Interviewer: The target is a DUF2059 domain-containing protein from Bacteroidota, possibly just one domain of it: MKRFFIAALIALPSFAFSQTAQHLKASEQFAEASGVKASFDGVVDAMLGTQISAVPEQYREKFKQVMTAFMGKYFTYEVLKPRILKMYTDEFTEAELNELTKFYSSPTGKKYASKMTSLTEKGMDMGRKVIEEHKPELESMMKEAFKQ

The starting minibinder is: PPPPNPVAMLLYFGLNAVFIIMLYAAIVRLAESGDPDYDDDIRALIRIAKKRIDEVESEVRAQVGNPRVRRGYLAFLDDMRRRAEAVEERMRQ

Here is the predicted structure of the unmutated complex.
């Protein structure tokens, strides 16, 4: 009886450390396969490319320098990695992360990942078109609702 | 459609939060100079900040379902809006 309890207590810390390390490794492999790590590539330059022209010209270079420096210090994959990996280990087991990695590493998974932005945009466009096709009816319904 | 990558959401909202803070910091810096030659620049930066805040608020309301997370972002955006408007009001005086 006491030998069983002593062995269980000794084994728990070693098992927890090993399981945590393997779990974090699975999370890291998932982040690489799924494109989470790659999401950081060029993100500051893309943001600046879409937003900087709104800033008056004389301040644009200062804004670029500050944004680049701040994001490079605090919002890189390497800086955020421990938090990112924990976010996934909190929600998925090691086995589930390995299963997801297998999917994203497969030819079908890579195709799915490469199409995600396009499919999202097509969904938004489809929604807009459906609303526009029925805009006159919606306007009529509002006109009727606001009589009186 | 499938939800966006959570890191993409982190980066979108993080980048915009930083940009809004930078706009406000620039607004304050120019206003503190007391030089009226900057008044048009300050007003332009206020308009940009308010527009960016409104756009990000729209995305928070559209994409963030968790009430605690949503309230956190909305509180930040509301604080930044109030700060920009306070500078604008002082300029009228």

Designer: Every structure and binding outcome here comes from a prediction model, not from measurement.

Interviewer: The first trial makes L10->V, N16->E and A26->V in the binder's first helix. What happens?

Designer: Predicted affinity falls. The shorter V10 nearly loses target F75, while E16 gains a hydrogen bond to target Q51 and V26 reaches target Y59 as well as F63. Those gains may not repay the lost nonpolar contact. The starting design remains the incumbent.

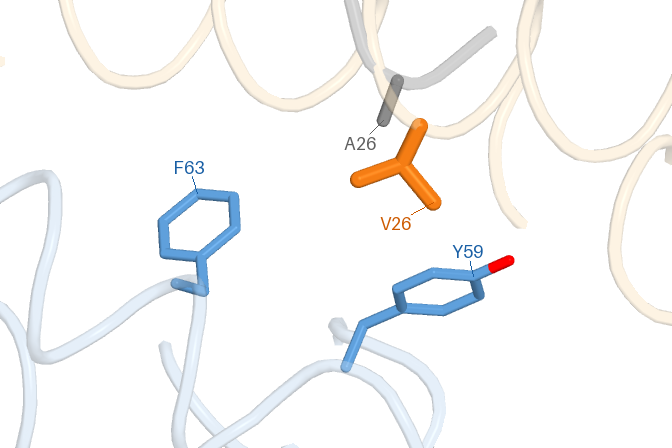
A26->V beside target Y59 and F63, with the old side chain gray, the new one orange and target residues blue. Only one of the repeated predictions is pictured each time, with dashes for its possible hydrogen bonds; a bond that most other predictions lack is treated as absent in the text.

Interviewer: What about V7->I, L23->R and L45->W?

Designer: This is expected to be a much weaker binder. I7 keeps target V36 but loses F40, and R23 only grazes target F63, where leucine sat snugly. W45, in the second helix, adds target A54 and V55. Putting a charge beside the F63 ring is a plausible cost, though the edits can't be separated.

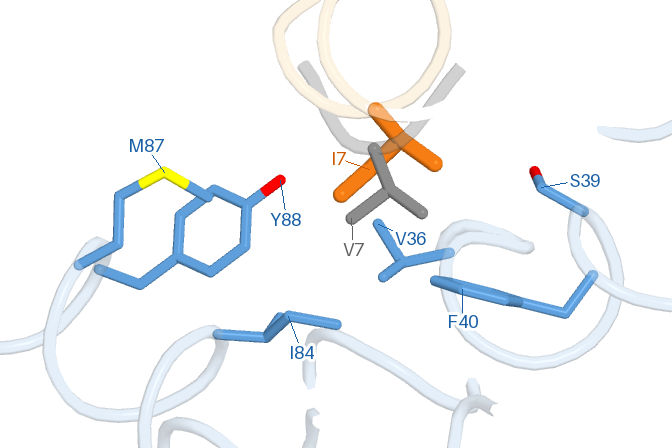
V7->I with target V36, F40 and I84.

Interviewer: And M22->Y with R52->S?

Designer: Predicted affinity drops sharply, and the complex has no reliable pose. M22 lay against target F63, V66 and M67, and R52 against target Q51. A rigid tyrosine may not fit where methionine could bend, but without a pose that is a guess.

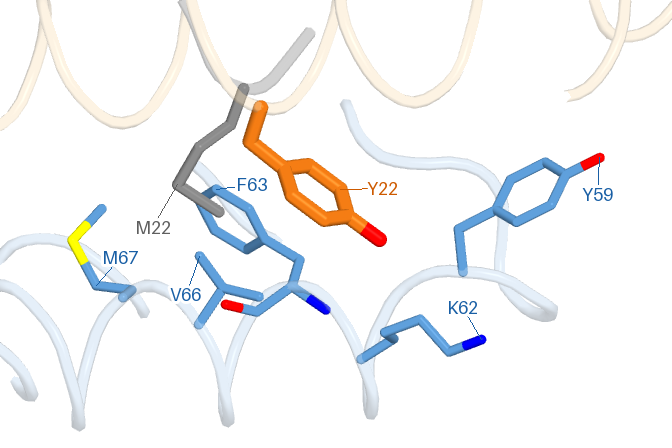
M22->Y with target F63, V66 and M67.

Interviewer: How do N5->I, V7->W and D41->L fare?

Designer: They are predicted to impair binding greatly. I5, in the opening loop, finds target Y88, and W7 trades target F40 for I84, M87 and Y88. L41 still touches target Y59 but cannot make aspartate's hydrogen bonds to Q58 and Y59. Losing those bonds, or displacing the helix with tryptophan, could outweigh the new contacts.

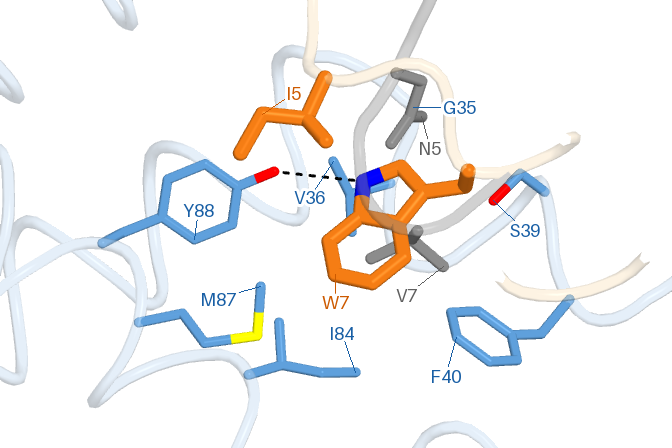
V7->W and N5->I with target V36, F40, I84, M87 and Y88.

Interviewer: What comes of P6->E, L11->E and F19->L?

Designer: A far weaker binder is expected, with no trustworthy placement on the target. P6 met target M87 and Y88, L11 met S39, F40 and V43, and F19 spanned M47, Q51, V55, F63 and M67. I infer that this largely oily surface takes poorly to added charges, a smaller residue 19, or both.

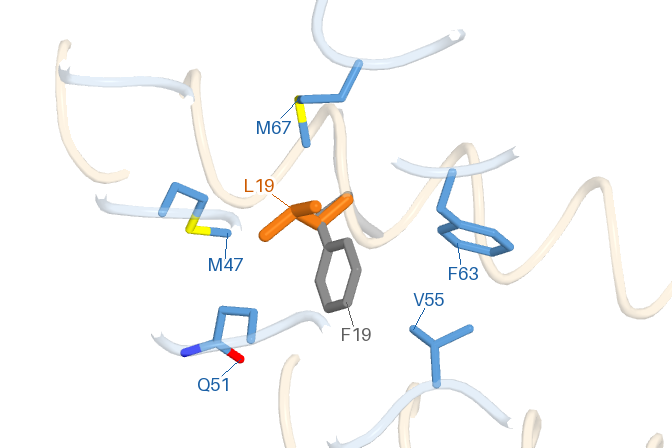
F19->L laid onto the earlier design's pose, with target M47, Q51, V55, F63 and M67.

Interviewer: Next are L15->N and V18->D.

Designer: Predicted affinity falls steeply. N15 hydrogen-bonds to target Q51 but gives up V43 and V44, while D18 keeps target F70 and loses M67. Polar groups pay to shed their water, and these methionines and aromatic rings probably offer too little in return.

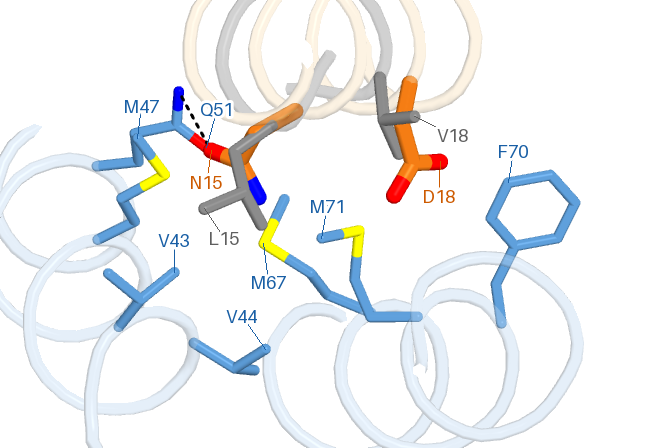
L15->N and V18->D with target V43, V44, Q51, M67 and F70.

Interviewer: What do N5->W, L11->F and I48->Y do?

Designer: Predicted binding is essentially unchanged, so the incumbent stays. W5 finds no lasting partner. F11 exchanges target S39 for M71, and Y48 adds target V55 and a hydrogen bond to the Q51 backbone. Meanwhile binder L15 loses target V43 and V44, so gains and losses may cancel.

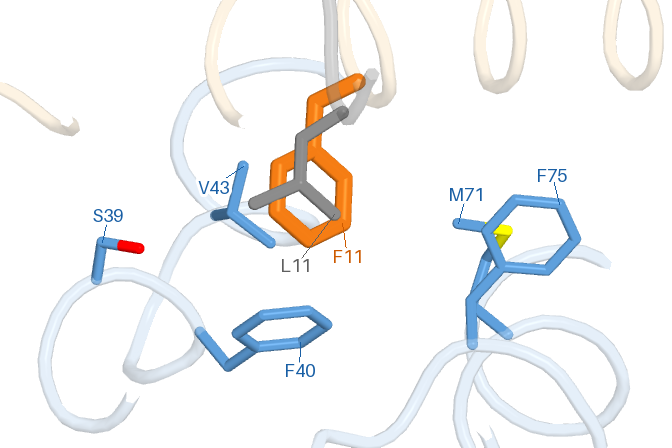
L11->F with target S39, F40, V43, M71 and F75.

Interviewer: And L11->Q, L23->A and A26->N?

Designer: These are predicted to impair binding severely. Q11 lies against target F40, V43 and V44 and hydrogen-bonds to the F40 backbone. A23 and N26 both still touch target F63. The contacts alone don't explain so large a loss, though two amides now occupy nonpolar surroundings.

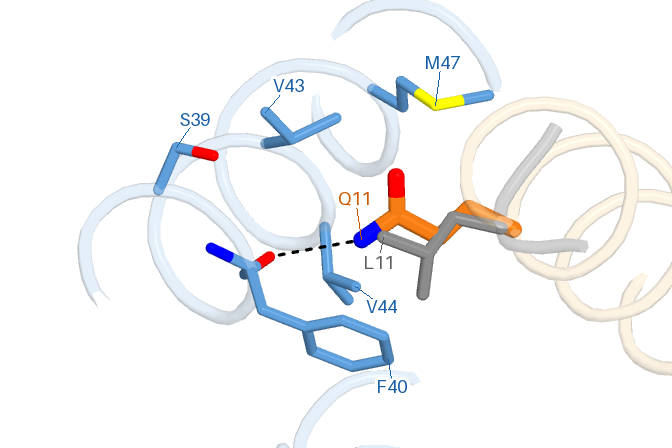
L11->Q with target F40, V43 and V44.

Interviewer: How about L45->A and R52->S, both in the second helix?

Designer: The variant is expected to bind much more weakly. A45 still meets target P56, but S52 leaves Q51. Binder L23 and A26 also lose target F63, and D41 loses its hydrogen bond to target Y59, suggesting that trimming this helix shifts its neighbors. R52->S has now appeared in two large predicted losses, though never alone.

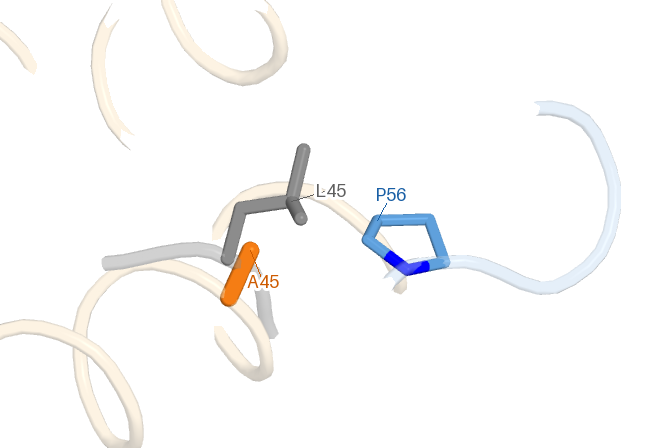
L45->A beside target P56.

Interviewer: What follows from L11->A and L15->M?

Designer: Predicted affinity rises, and this becomes the incumbent. A11 retains target F40 and V43. M15 keeps target V44, M47 and M71, swaps V43 for L48, and hydrogen-bonds through its backbone to Q51. Binder L10 gains target F40 and I84, and Y12 gains M47, although binder I48 loses A54 and R52 loses Q51. A small side chain one turn from a flexible one may let the helix settle better.

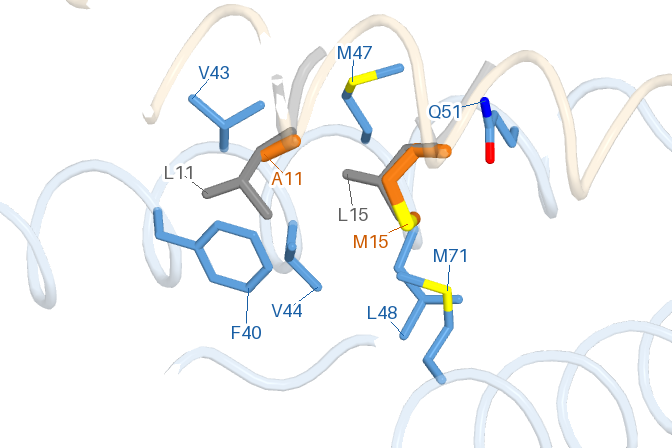
L15->M and L11->A with target F40, V43, V44, M47, L48, Q51 and M71.

Interviewer: On that incumbent, what about A11->V, Y12->E and G14->F?

Designer: Predicted affinity holds about level, and the edits aren't kept. V11 adds target V44 and F75, E12 still touches M47, and F14 reaches F70, M71 and F75, where glycine hardly touched anything. But binder L10 loses target F40 and F19 loses M67, so the added bulk may just redistribute the packing.

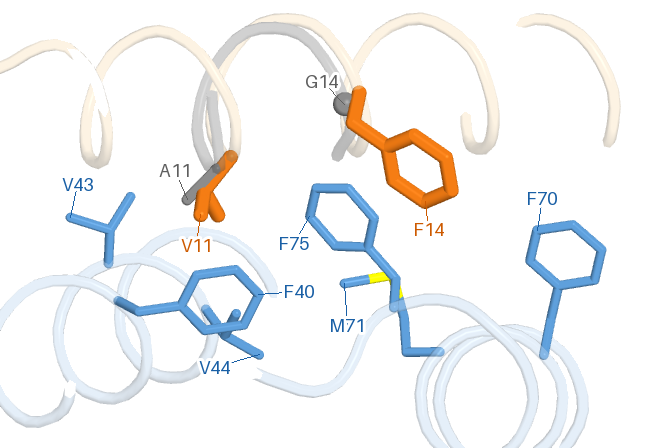
A11->V and G14->F with target F40, V43, V44, F70, M71 and F75.

Interviewer: And V7->I, Y38->H and D41->S?

Designer: No real change in binding is predicted, so the incumbent stands. I7 adds target S39 to V36, F40 and I84. H38, like the tyrosine, only brushes target Y59. S41 preserves the hydrogen bonds to target Q58 and Y59, suggesting that this position needs a polar group more than a charge.

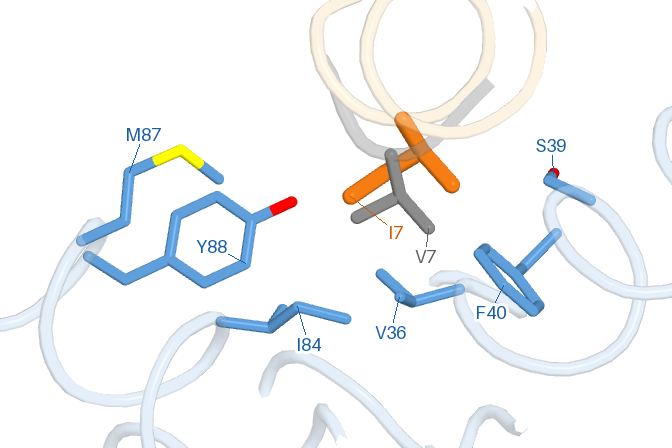
V7->I with target V36, S39, F40 and I84.

Interviewer: What happens with A11->Y, M15->W and F19->H?

Designer: A much weaker binder is expected. Y11 adds target M71 and F75, with a hydrogen bond to the F75 backbone, and W15 adds M67 but loses the backbone hydrogen bond to Q51. H19 lets go of target Q51 and V55. Two large rings may crowd the interface, while histidine is a more polar stand-in for phenylalanine.

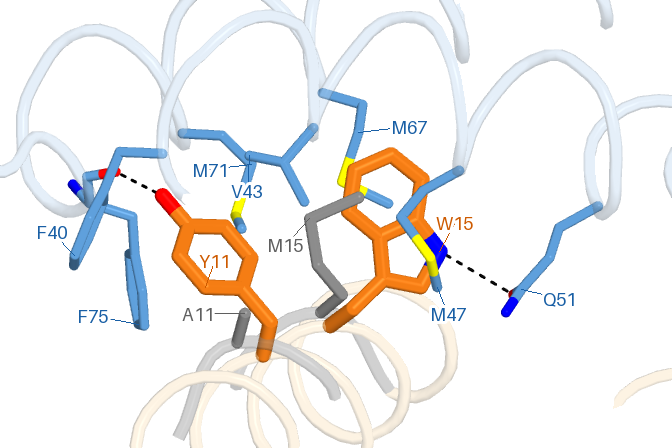
M15->W and A11->Y with target F40, V43, M47, Q51, M67, M71 and F75.

Interviewer: How do V7->L, M15->F and N16->H compare?

Designer: They are predicted to impair binding. L7 adds target Y77, and F15 trades target V44 for M67. Both M15 and N16 had hydrogen-bonded to target Q51, and their replacements merely rest against it, though binder R52 gains a bond there. A stiff ring may follow this surface less well than methionine.

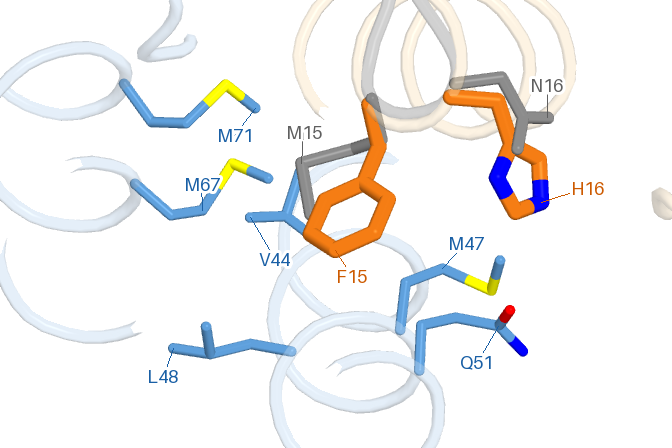
M15->F and N16->H with target V44, M47, Q51 and M67.

Interviewer: Then M15->D with L30->A?

Designer: Predicted affinity falls a long way. D15 hydrogen-bonds to target Q51 but loses V44 and L48, leaving a charge between M47 and M71. A30 no longer holds target Y59. As with asparagine at 15, a bond to Q51 seems a poor substitute for nonpolar packing.

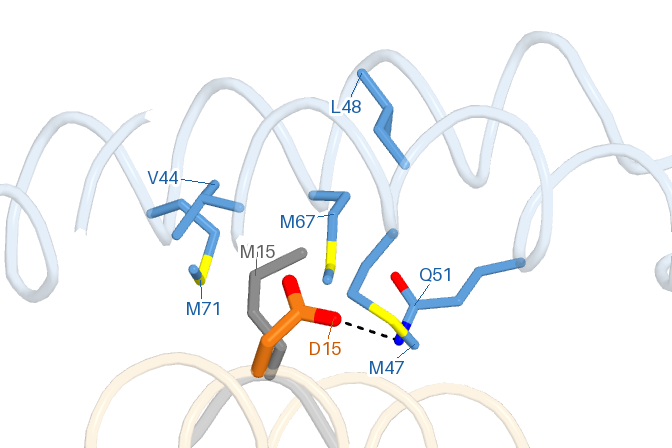
M15->D with target V44, M47, L48, Q51 and M71.

Interviewer: What about A11->H, V18->T and L30->F?

Designer: This is expected to be a weaker binder. H11 meets target F40 and V43 just as alanine did, T18 touches M67 as well as F70, and F30 stays on Y59. Those contacts look intact, so the cost may lie in burying polar groups at 11 and 18, or in binder N5 losing its hydrogen bond to target S39.

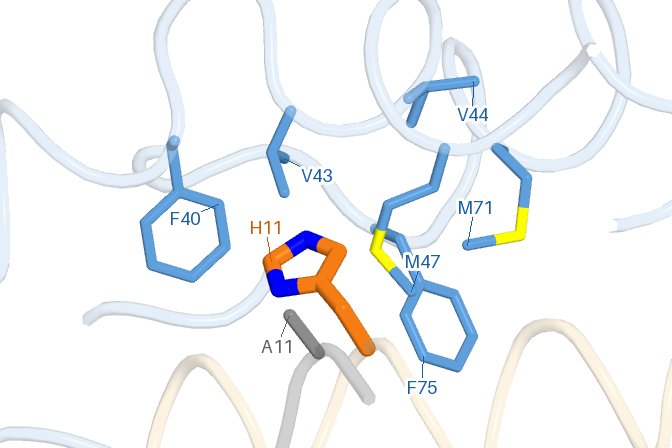
A11->H with target F40 and V43.

Interviewer: And V18->L, M22->V and N66->D?

Designer: These are predicted to improve binding, and all three pass into the new incumbent. The incumbent's V18 touched only target F70, whereas L18 also reaches M67 and M71. V22 keeps target F63 and M67 but releases V66. Binder D66, in a loop, makes no stable target contact. Leucine's longer reach among the methionines is a plausible source of the gain, but it isn't tested alone.

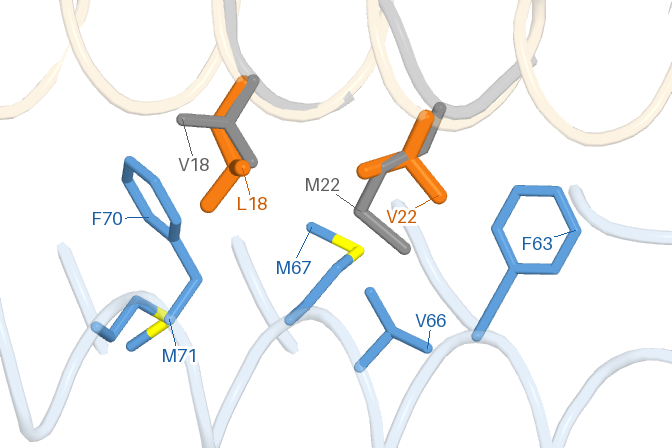
V18->L and M22->V with target F63, V66, M67, F70 and M71.

Interviewer: What do V22->L, L45->F and V69->T give?

Designer: Predicted affinity stays about the same, so the incumbent is kept. L22 regains target V66, and F45 spreads from target P56 onto V55, Y59 and F63. T69, in the third helix, stays clear of the target. Binder L18 loses target M67 and V7 loses I84, which may offset the additions.

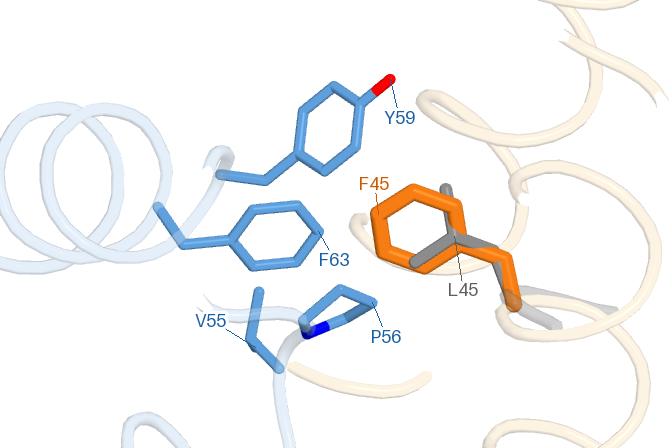
L45->F with target V55, P56, Y59 and F63.

Interviewer: Which design is best overall?

Designer: The one carrying L11->A, L15->M, V18->L, M22->V and N66->D. It is expected to be a much stronger binder than the start, and its interface is modelled with confidence: PPPPNPVAMLAYFGMNALFIIVLYAAIVRLAESGDPDYDDDIRALIRIAKKRIDEVESEVRAQVGDPRVRRGYLAFLDDMRRRAEAVEERMRQ

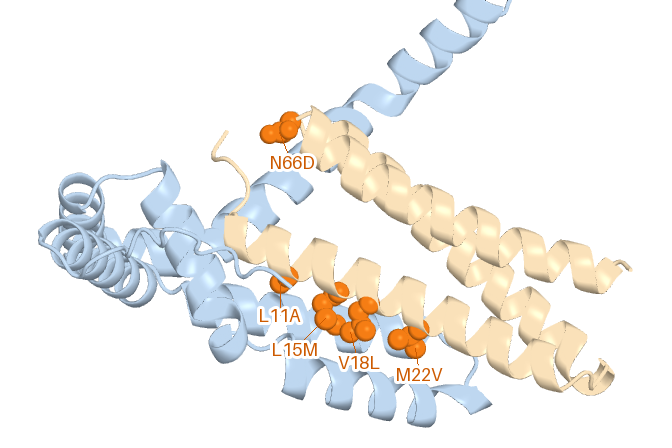
The whole final complex, with the target pale blue, the binder pale orange and side chains that differ from the start as orange spheres.

Interviewer: So what does this target want from a binder?

Designer: The predictions favor a nonpolar face along the binder's first helix, with the caution that every trial combined edits. Binder V7 and L10 cover target F40 and I84. Position 11, against target F40 and V43, does well as alanine and appears to tolerate other purely nonpolar residues. Flexible methionine is favored at 15, among target V44, M47, L48, M71 and F75, and leucine at 18, against M67, F70 and M71. Phenylalanine at 19 and an aliphatic residue at 22 cover target F63 and M67, with binder L23 and A26 also on F63.

Further along, the predictions favor keeping binder L30 on target Y59, a hydrogen-bonding side chain at 41 for Q58 and Y59, and a sizeable nonpolar residue such as leucine at 45 over P56. They argue against polar or charged side chains at 11, 15 and 18, rings at 15 and, more tentatively, tyrosine at 22 and serine at 52. Extra contacts from bulkier residues often bring no predicted gain, so fit seems to matter more than size.